# Editing a minibinder against a DUF1543 protein

The target is a DUF1543 domain-containing protein from Prochlorococcaceae.

Target sequence: MNLSLFIVVLGGRSLKSNIEIHDVRWVLGETIEDTFPELRKQWLGKKSGLHIDSYKCIKYIDGYQIIISKSNKVNLNSPKIEDLKLWFVNLGGYNPKKMYEEHEFTLVVAQKAIEAKKKAKINWETTLKNKHNDDYSGINYFEQVDDLHPIKIKNWEIKLIPDVQERSEKIIPDWYGYRRIDKF

Starting binder sequence: MDNENRRSFRYRGYSFLAFRLSNGDWYALIYDSDGDFYWRVHWPKREYDLNIAEVVRLAKEAFDAQ

This is the structural model for those sequences.
Amino acid sequence: MNLSLFIVVLGGRSLKSNIEIHDVRWVLGETIEDTFPELRKQWLGKKSGLHIDSYKCIKYIDGYQIIISKSNKVNLNSPKIEDLKLWFVNLGGYNPKKMYEEHEFTLVVAQKAIEAKKKAKINWETTLKNKHNDDYSGINYFEQVDDLHPIKIKNWEIKLIPDVQERSEKIIPDWYGYRRIDKF
Amino acid sequence: MDNENRRSFRYRGYSFLAFRLSNGDWYALIYDSDGDFYWRVHWPKREYDLNIAEVVRLAKEAFDAQ
Repeated sequence: MNLSLFIVVLGGRSLKSNIEIHDVRWVLGETIEDTFPELRKQWLGKKSGLHIDSYKCIKYIDGYQIIISKSNKVNLNSPKIEDLKLWFVNLGGYNPKKMYEEHEFTLVVAQKAIEAKKKAKINWETTLKNKHNDDYSGINYFEQVDDLHPIKIKNWEIKLIPDVQERSEKIIPDWYGYRRIDKF
Repeated sequence: MDNENRRSFRYRGYSFLAFRLSNGDWYALIYDSDGDFYWRVHWPKREYDLNIAEVVRLAKEAFDAQ
């Protein structure tokens, strides 16, 4: 079985919301379609109208390859060298010319939450530096970590294997658009 | 793509990839005959000052000591 980690942006409605609600989920599959049953199960809004806005298959982060294995006791001569985790970090900032708080999420590899926050902040600052846009300069004023989660998948282990090429993917979608997953 | 920072070799039916990262740490990744990841060995720069030949030897020794 050749499972991959997908990060998926979902959209839909809640009972009384005036606008669409969104959430970011992490799920396993060989293909994106394999993830649909679990995405429907995790969604807390109305089932009708549930859709994917974007997704990305996550393979390399911060110089580590992401490998999915079953959570069992096959851990023979595997001494604990580092307690590394893959972290989801959602950053927030304000542009005083706009009504919505702006958000950007990233993935980082780190041992501790405080290290993960620092790495995510550096990624954010690098993104702003490369834009050369007055609107983006406003985001520098709001270095907020709104959400921080170690990525964990029930019954599966995410292994972080050093990559000889030290690859690190930018979190940009493999696909984006509108794909209903509420009917199957 | 072998050089002073990287070497691929087979040993006792397993495939080894030994390499140094940009931070100076050394690793050996070990894969079984099916190509599945089996084990890794790590030599942090702060504790070790090694060259590729030493890492290859140490990786084989670590494997044999299992």

All structures and binding outcomes here are computed rather than measured.

## Variant 1: L21G

Leu21, on the binder's second strand, rests against target Glu166. What happens when glycine removes its side chain?

Result: The predicted effect is strongly negative relative to the parent sequence, meaning the best design so far. No reliable binding arrangement emerges. Glycine probably both gives up the contact and loosens the strand.

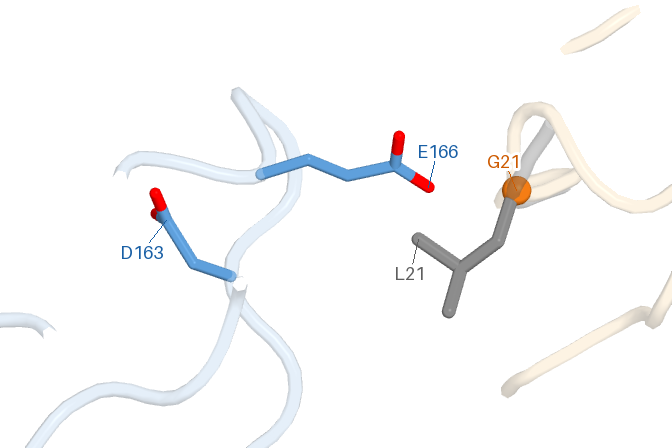
L21G near target Asp163 and Glu166, with the old side chain gray, the new one orange and target residues blue. These views use one predicted model apiece and draw its polar contacts as dashes; a bond that most other predictions lack is treated as absent in the text.

## Variant 2: Y27F

Tyr27, on the binder's third strand, lies against target Pro162. Does its hydroxyl matter?

Result: Predicted affinity decreases. Phenylalanine still meets Pro162, while binder Trp39 and Arg40 gain contacts with target Pro79 and Ile81, respectively. These contacts do not explain the loss.

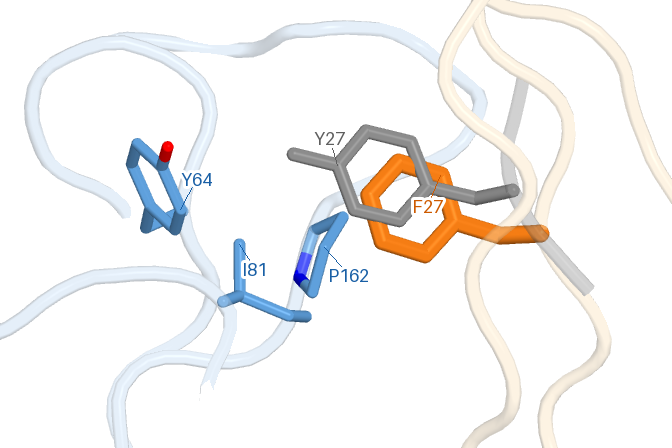
Y27F with target Tyr64, Ile81 and Pro162.

## Variant 3: Y27I

Can isoleucine, nonpolar but not aromatic, replace binder Tyr27 against target Pro162?

Result: The edit is predicted to impair binding severely, and the binder cannot be placed with confidence. A short, branched side chain may be a poor substitute for a broad ring against proline.

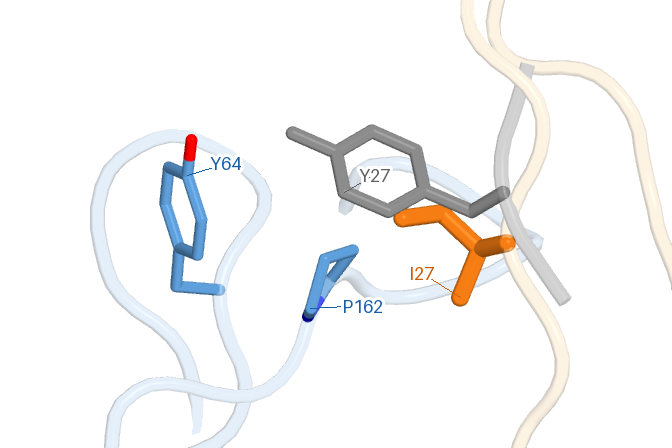
Y27I with target Tyr64 and Pro162.

## Variant 4: L21P

How does proline fare where binder Leu21 touches target Glu166?

Result: Predicted affinity decreases sharply, leaving no dependable model of the complex. Proline lacks a backbone amide hydrogen and likely distorts the strand.

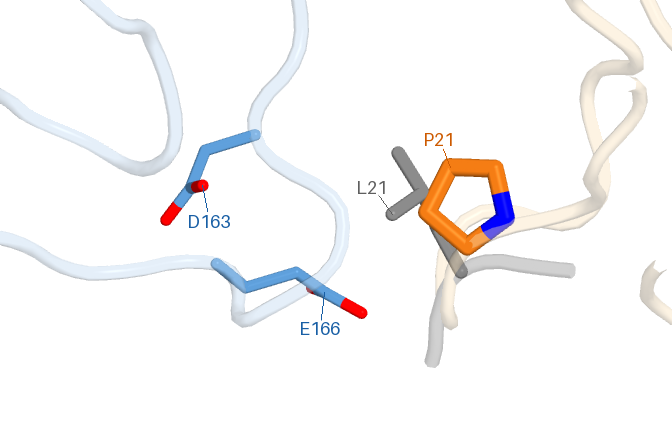
L21P with target Asp163 and Glu166.

## Variant 5: F19G

Phe19, on the binder's second strand, spans target Pro162 and Val164. What follows from replacing it with glycine?

Result: There is a large negative predicted effect, and the binder's position becomes uncertain. Removing the ring probably leaves both nonpolar residues uncovered.

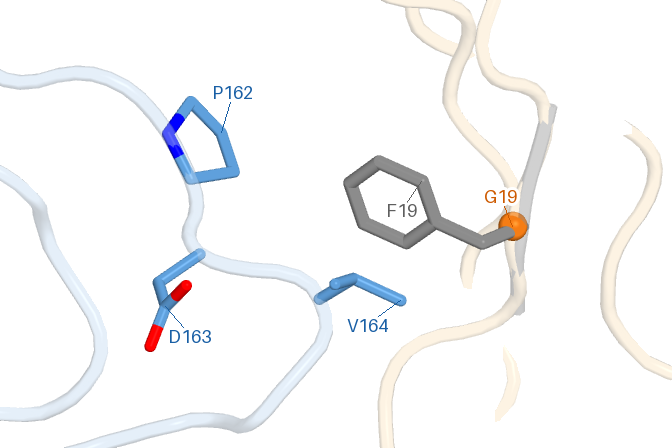
F19G laid onto the parent sequence's pose, with target Pro162, Asp163 and Val164.

## Variant 6: F19L

Leucine retains much of binder Phe19's nonpolar bulk. Is that enough for target Pro162 and Val164?

Result: Leucine is predicted to impair binding greatly, with no trustworthy pose. Together with F19G, this suggests that the patch needs the ring's reach or flat shape.

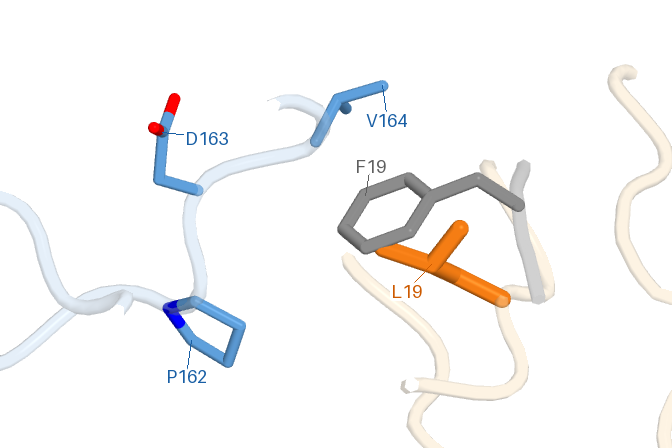
F19L with target Pro162, Asp163 and Val164.

## Variant 7: S22N

Ser22, in a binder loop, hydrogen-bonds to target Glu166 through both backbone and side chain. What does the larger asparagine do here?

Result: The predicted effect is negative. The hydrogen bonding persists and Asn22 also presses against Glu166, so the contacts offer no clear cause. Serine may simply fit the loop better.

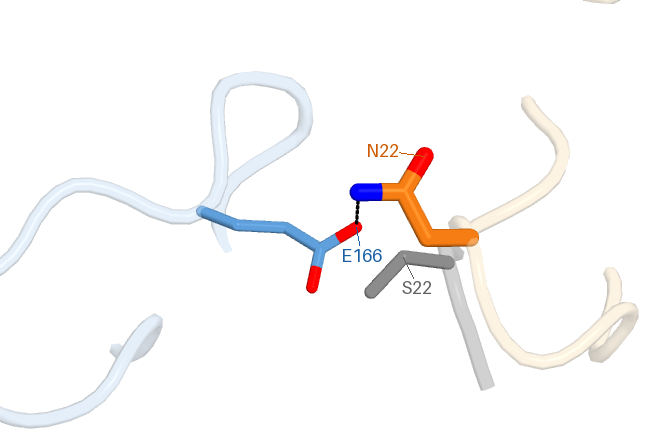
S22N with target Glu166.

## Variant 8: F37S

Phe37, in another binder loop, leans on target Ile161. How does a small, polar serine compare?

Result: Predicted affinity decreases steeply, and no convincing complex forms in the model. Serine presumably offers too little nonpolar surface to cover Ile161.

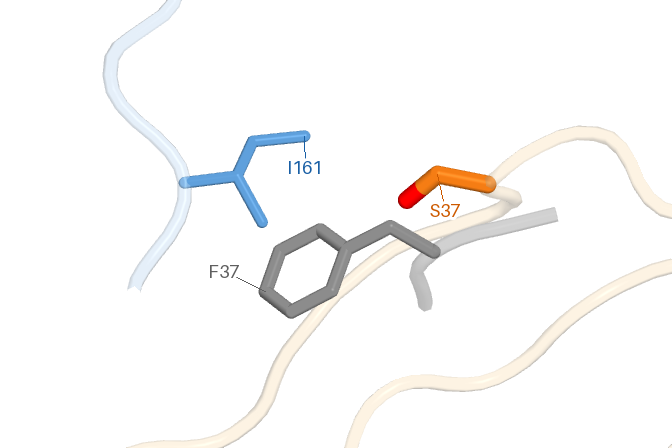
F37S with target Ile161.

## Variant 9: R6M

Arg6, on the binder's first strand, sits against target Val164. Does uncharged methionine suit this neighbor?

Result: The predicted effect is strongly negative, with the binding geometry unresolved. The valine contact alone does not explain this, though arginine's charge or length may help position the binder.

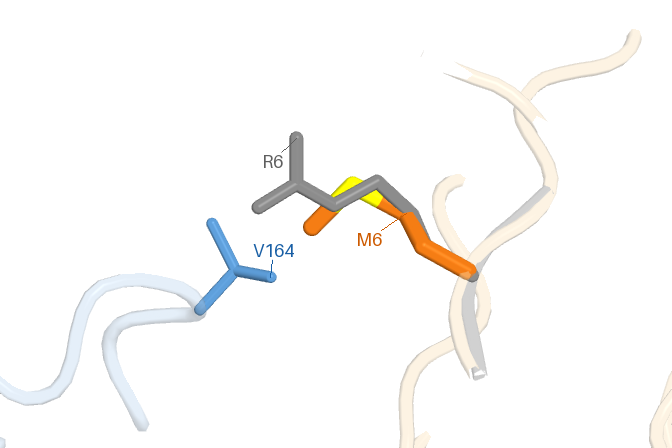
R6M laid onto the parent sequence's pose, with target Val164.

## Variant 10: R40M

Arg40, on the binder's fourth strand, hydrogen-bonds to the backbone of target Leu160 and touches target Pro162. What does methionine do at this position?

Result: Predicted affinity increases greatly, and R40M joins the parent sequence. Met40 gives up the hydrogen bond and nestles among target Leu76, Ile161 and Pro162. This nonpolar setting probably suits a flexible, hydrophobic side chain better than a charge that is costly to bury. The same exchange thus has opposite predicted effects at binder positions 6 and 40.

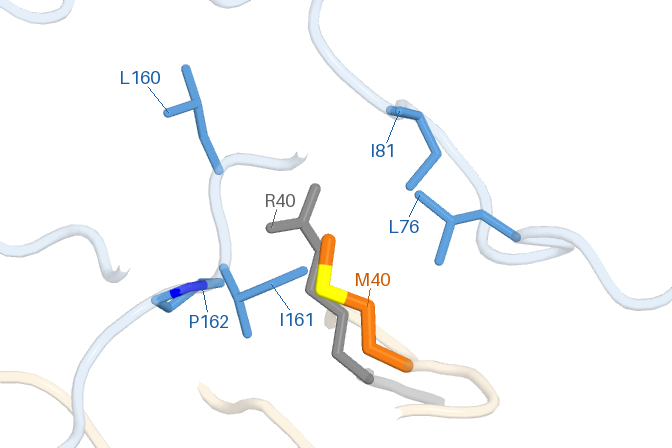
R40M with target Leu76, Ile81, Leu160, Ile161 and Pro162.

## Variant 11: Y38D

Tyr38, on the binder's fourth strand, only grazes target Val74. What if it becomes a negatively charged aspartate?

Result: Predicted affinity is about unchanged, and the edit is not kept. Asp38 just brushes target Lys73, so neither side chain seems to contribute much directly.

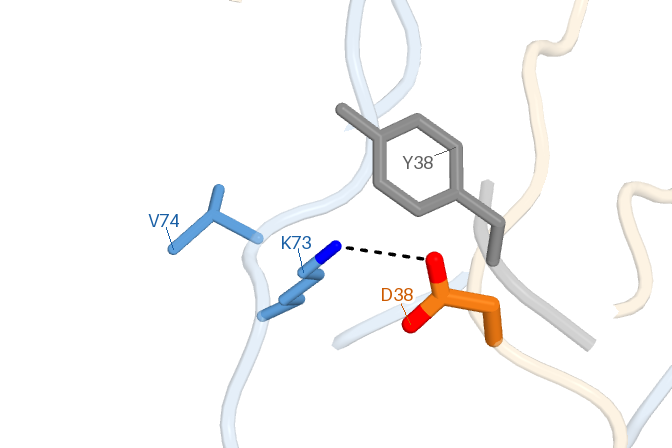
Y38D with target Lys73 and Val74.

## Variant 12: E47S

Glu47, in a binder loop, forms a salt bridge with target Lys80. How does neutral serine perform?

Result: The predicted effect is roughly neutral, so Glu47 stays. Ser47 has no lasting target contact, while binder His42 now touches and hydrogen-bonds to target Ser78. Either that compensates, or the salt bridge may be worth little.

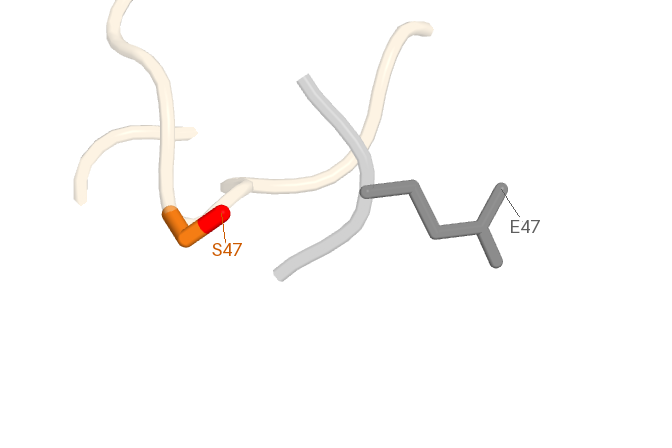
E47S with the old binder laid onto the new pose and no target residue near enough to draw.

## Variant 13: F37D

Binder Phe37 still rests on target Ile161. What does a negative charge bring to this loop position?

Result: Aspartate is predicted to impair binding severely. Asp37 forms a salt bridge with target Lys73, and binder Tyr38 takes up contact with Ile161. Apparently these do not make up for the lost nonpolar side chain, consistent with F37S.

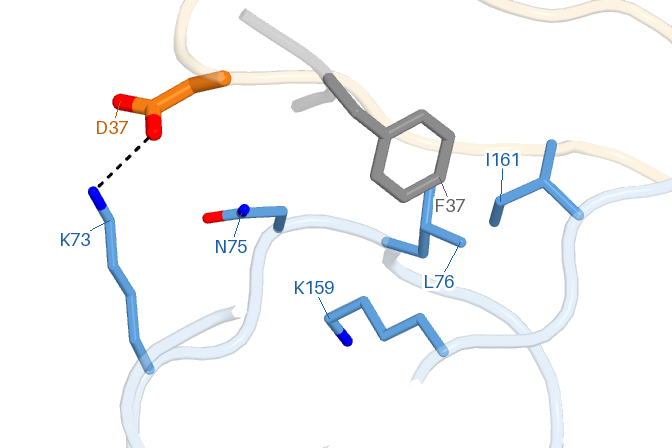
F37D with target Lys73, Asn75, Leu76, Lys159 and Ile161.

## Variant 14: L21A

Binder Leu21 lies against target Glu166. Is alanine's methyl group sufficient there?

Result: Predicted affinity decreases. Ala21 scarcely reaches Glu166. With the glycine and proline variants, this suggests that leucine supplies both reach and a well-formed strand.

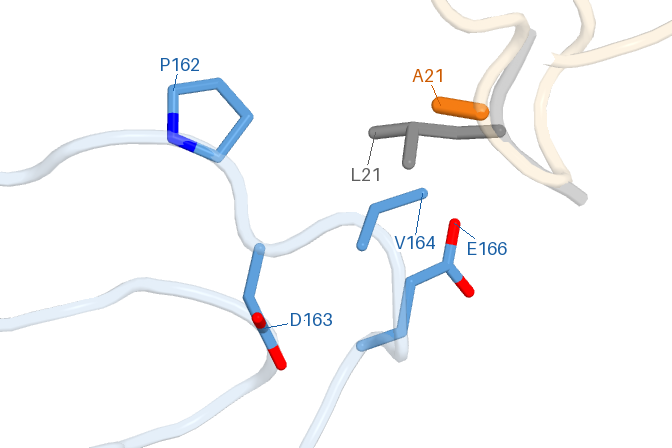
L21A with target Pro162, Asp163, Val164 and Glu166.

## Variant 15: Y38R

Binder Tyr38 makes only glancing contact with target Val74. What if it becomes a long, positively charged arginine?

Result: The edit is predicted to improve binding, and Y38R joins R40M in the parent sequence. Arg38 merely skims target Lys73 and Val74, so direct contacts leave the gain unexplained.

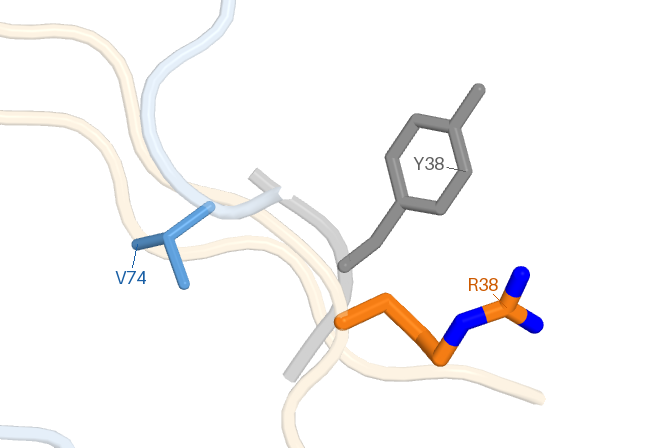
Y38R with target Val74.

## Variant 16: F37L

Binder Phe37 now touches both target Val74 and Ile161. Can leucine take its place?

Result: Predicted affinity holds about level, and Phe37 is retained. Leu37 keeps both contacts as the pose shifts. Binder Tyr27 reaches target Ile81, and the backbones of binder Arg38 and Met40 hydrogen-bond to that of target Asn75. Given the serine and aspartate variants, nonpolar bulk seems to matter more here than aromaticity.

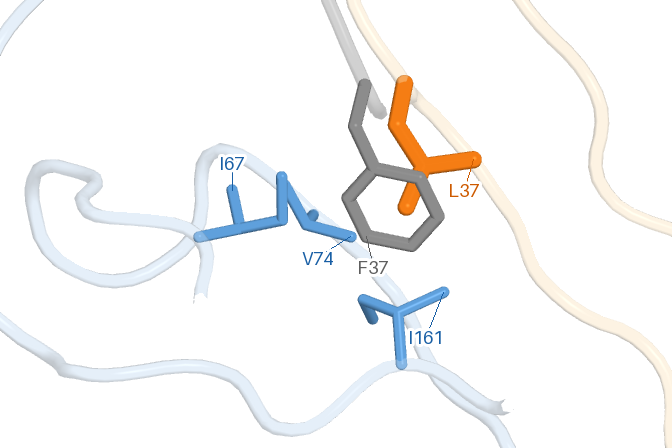
F37L with target Ile67, Val74 and Ile161.

## Variant 17: H42Y

His42, on the binder's fourth strand, hydrogen-bonds through its backbone to target Asn77. What does tyrosine's larger ring do?

Result: The predicted effect is negligible, and His42 remains. Tyr42 makes the same bond, probably because a backbone interaction depends little on the side chain.

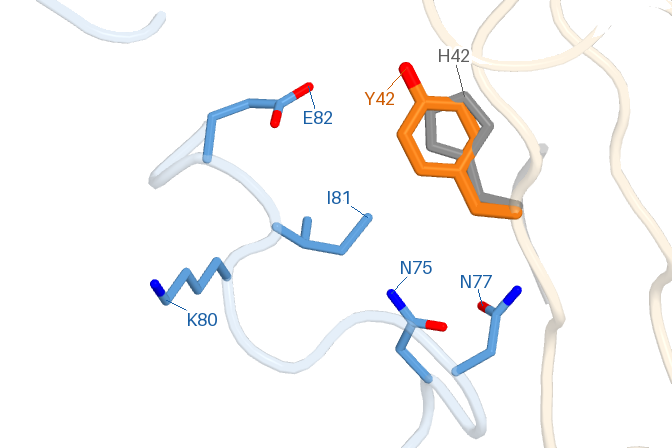
H42Y with target Asn75, Asn77, Lys80, Ile81 and Glu82.

## The final design: Y38R/R40M

The best design carries Y38R/R40M, and its predicted affinity increases greatly over the start.

Final binder sequence: MDNENRRSFRYRGYSFLAFRLSNGDWYALIYDSDGDFRWMVHWPKREYDLNIAEVVRLAKEAFDAQ

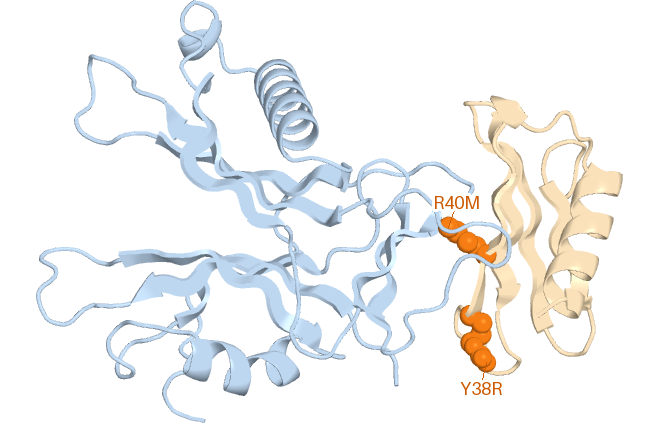
The whole final complex, with the target pale blue, the binder pale orange and the Y38R/R40M side chains as orange spheres.

## What this target wants from a binder

The predictions favor nonpolar cover over target Ile161, Pro162 and Val164. In the confidently modelled final complex, binder Leu29 and Phe37 meet Ile161; binder Phe19, Tyr27 and Met40 meet Pro162; and binder Arg6, Leu17 and Phe19 meet Val164.

The binder's fourth strand also runs along a target loop. Binder Met40 pairs backbone to backbone with target Val74 and Leu76, binder His42 bonds to target Asn77, and binder Trp39 and Val41, joined by the terminal Gln66, contact Leu76.

Among the binder side chains tried, the predictions favor phenylalanine at 19, tyrosine at 27, methionine at 40, and phenylalanine or leucine at 37. They prefer leucine at 21 and serine at 22 beside target Glu166, and arginine at 6 and 38 for less clear reasons. Positions 42 and 47 tolerate the edits tried.

The predictions argue against removing the rings at 19 and 27, putting glycine or proline in the second strand's contact positions, or trading the nonpolar side chain at 37 for a small polar one, even when that creates a salt bridge.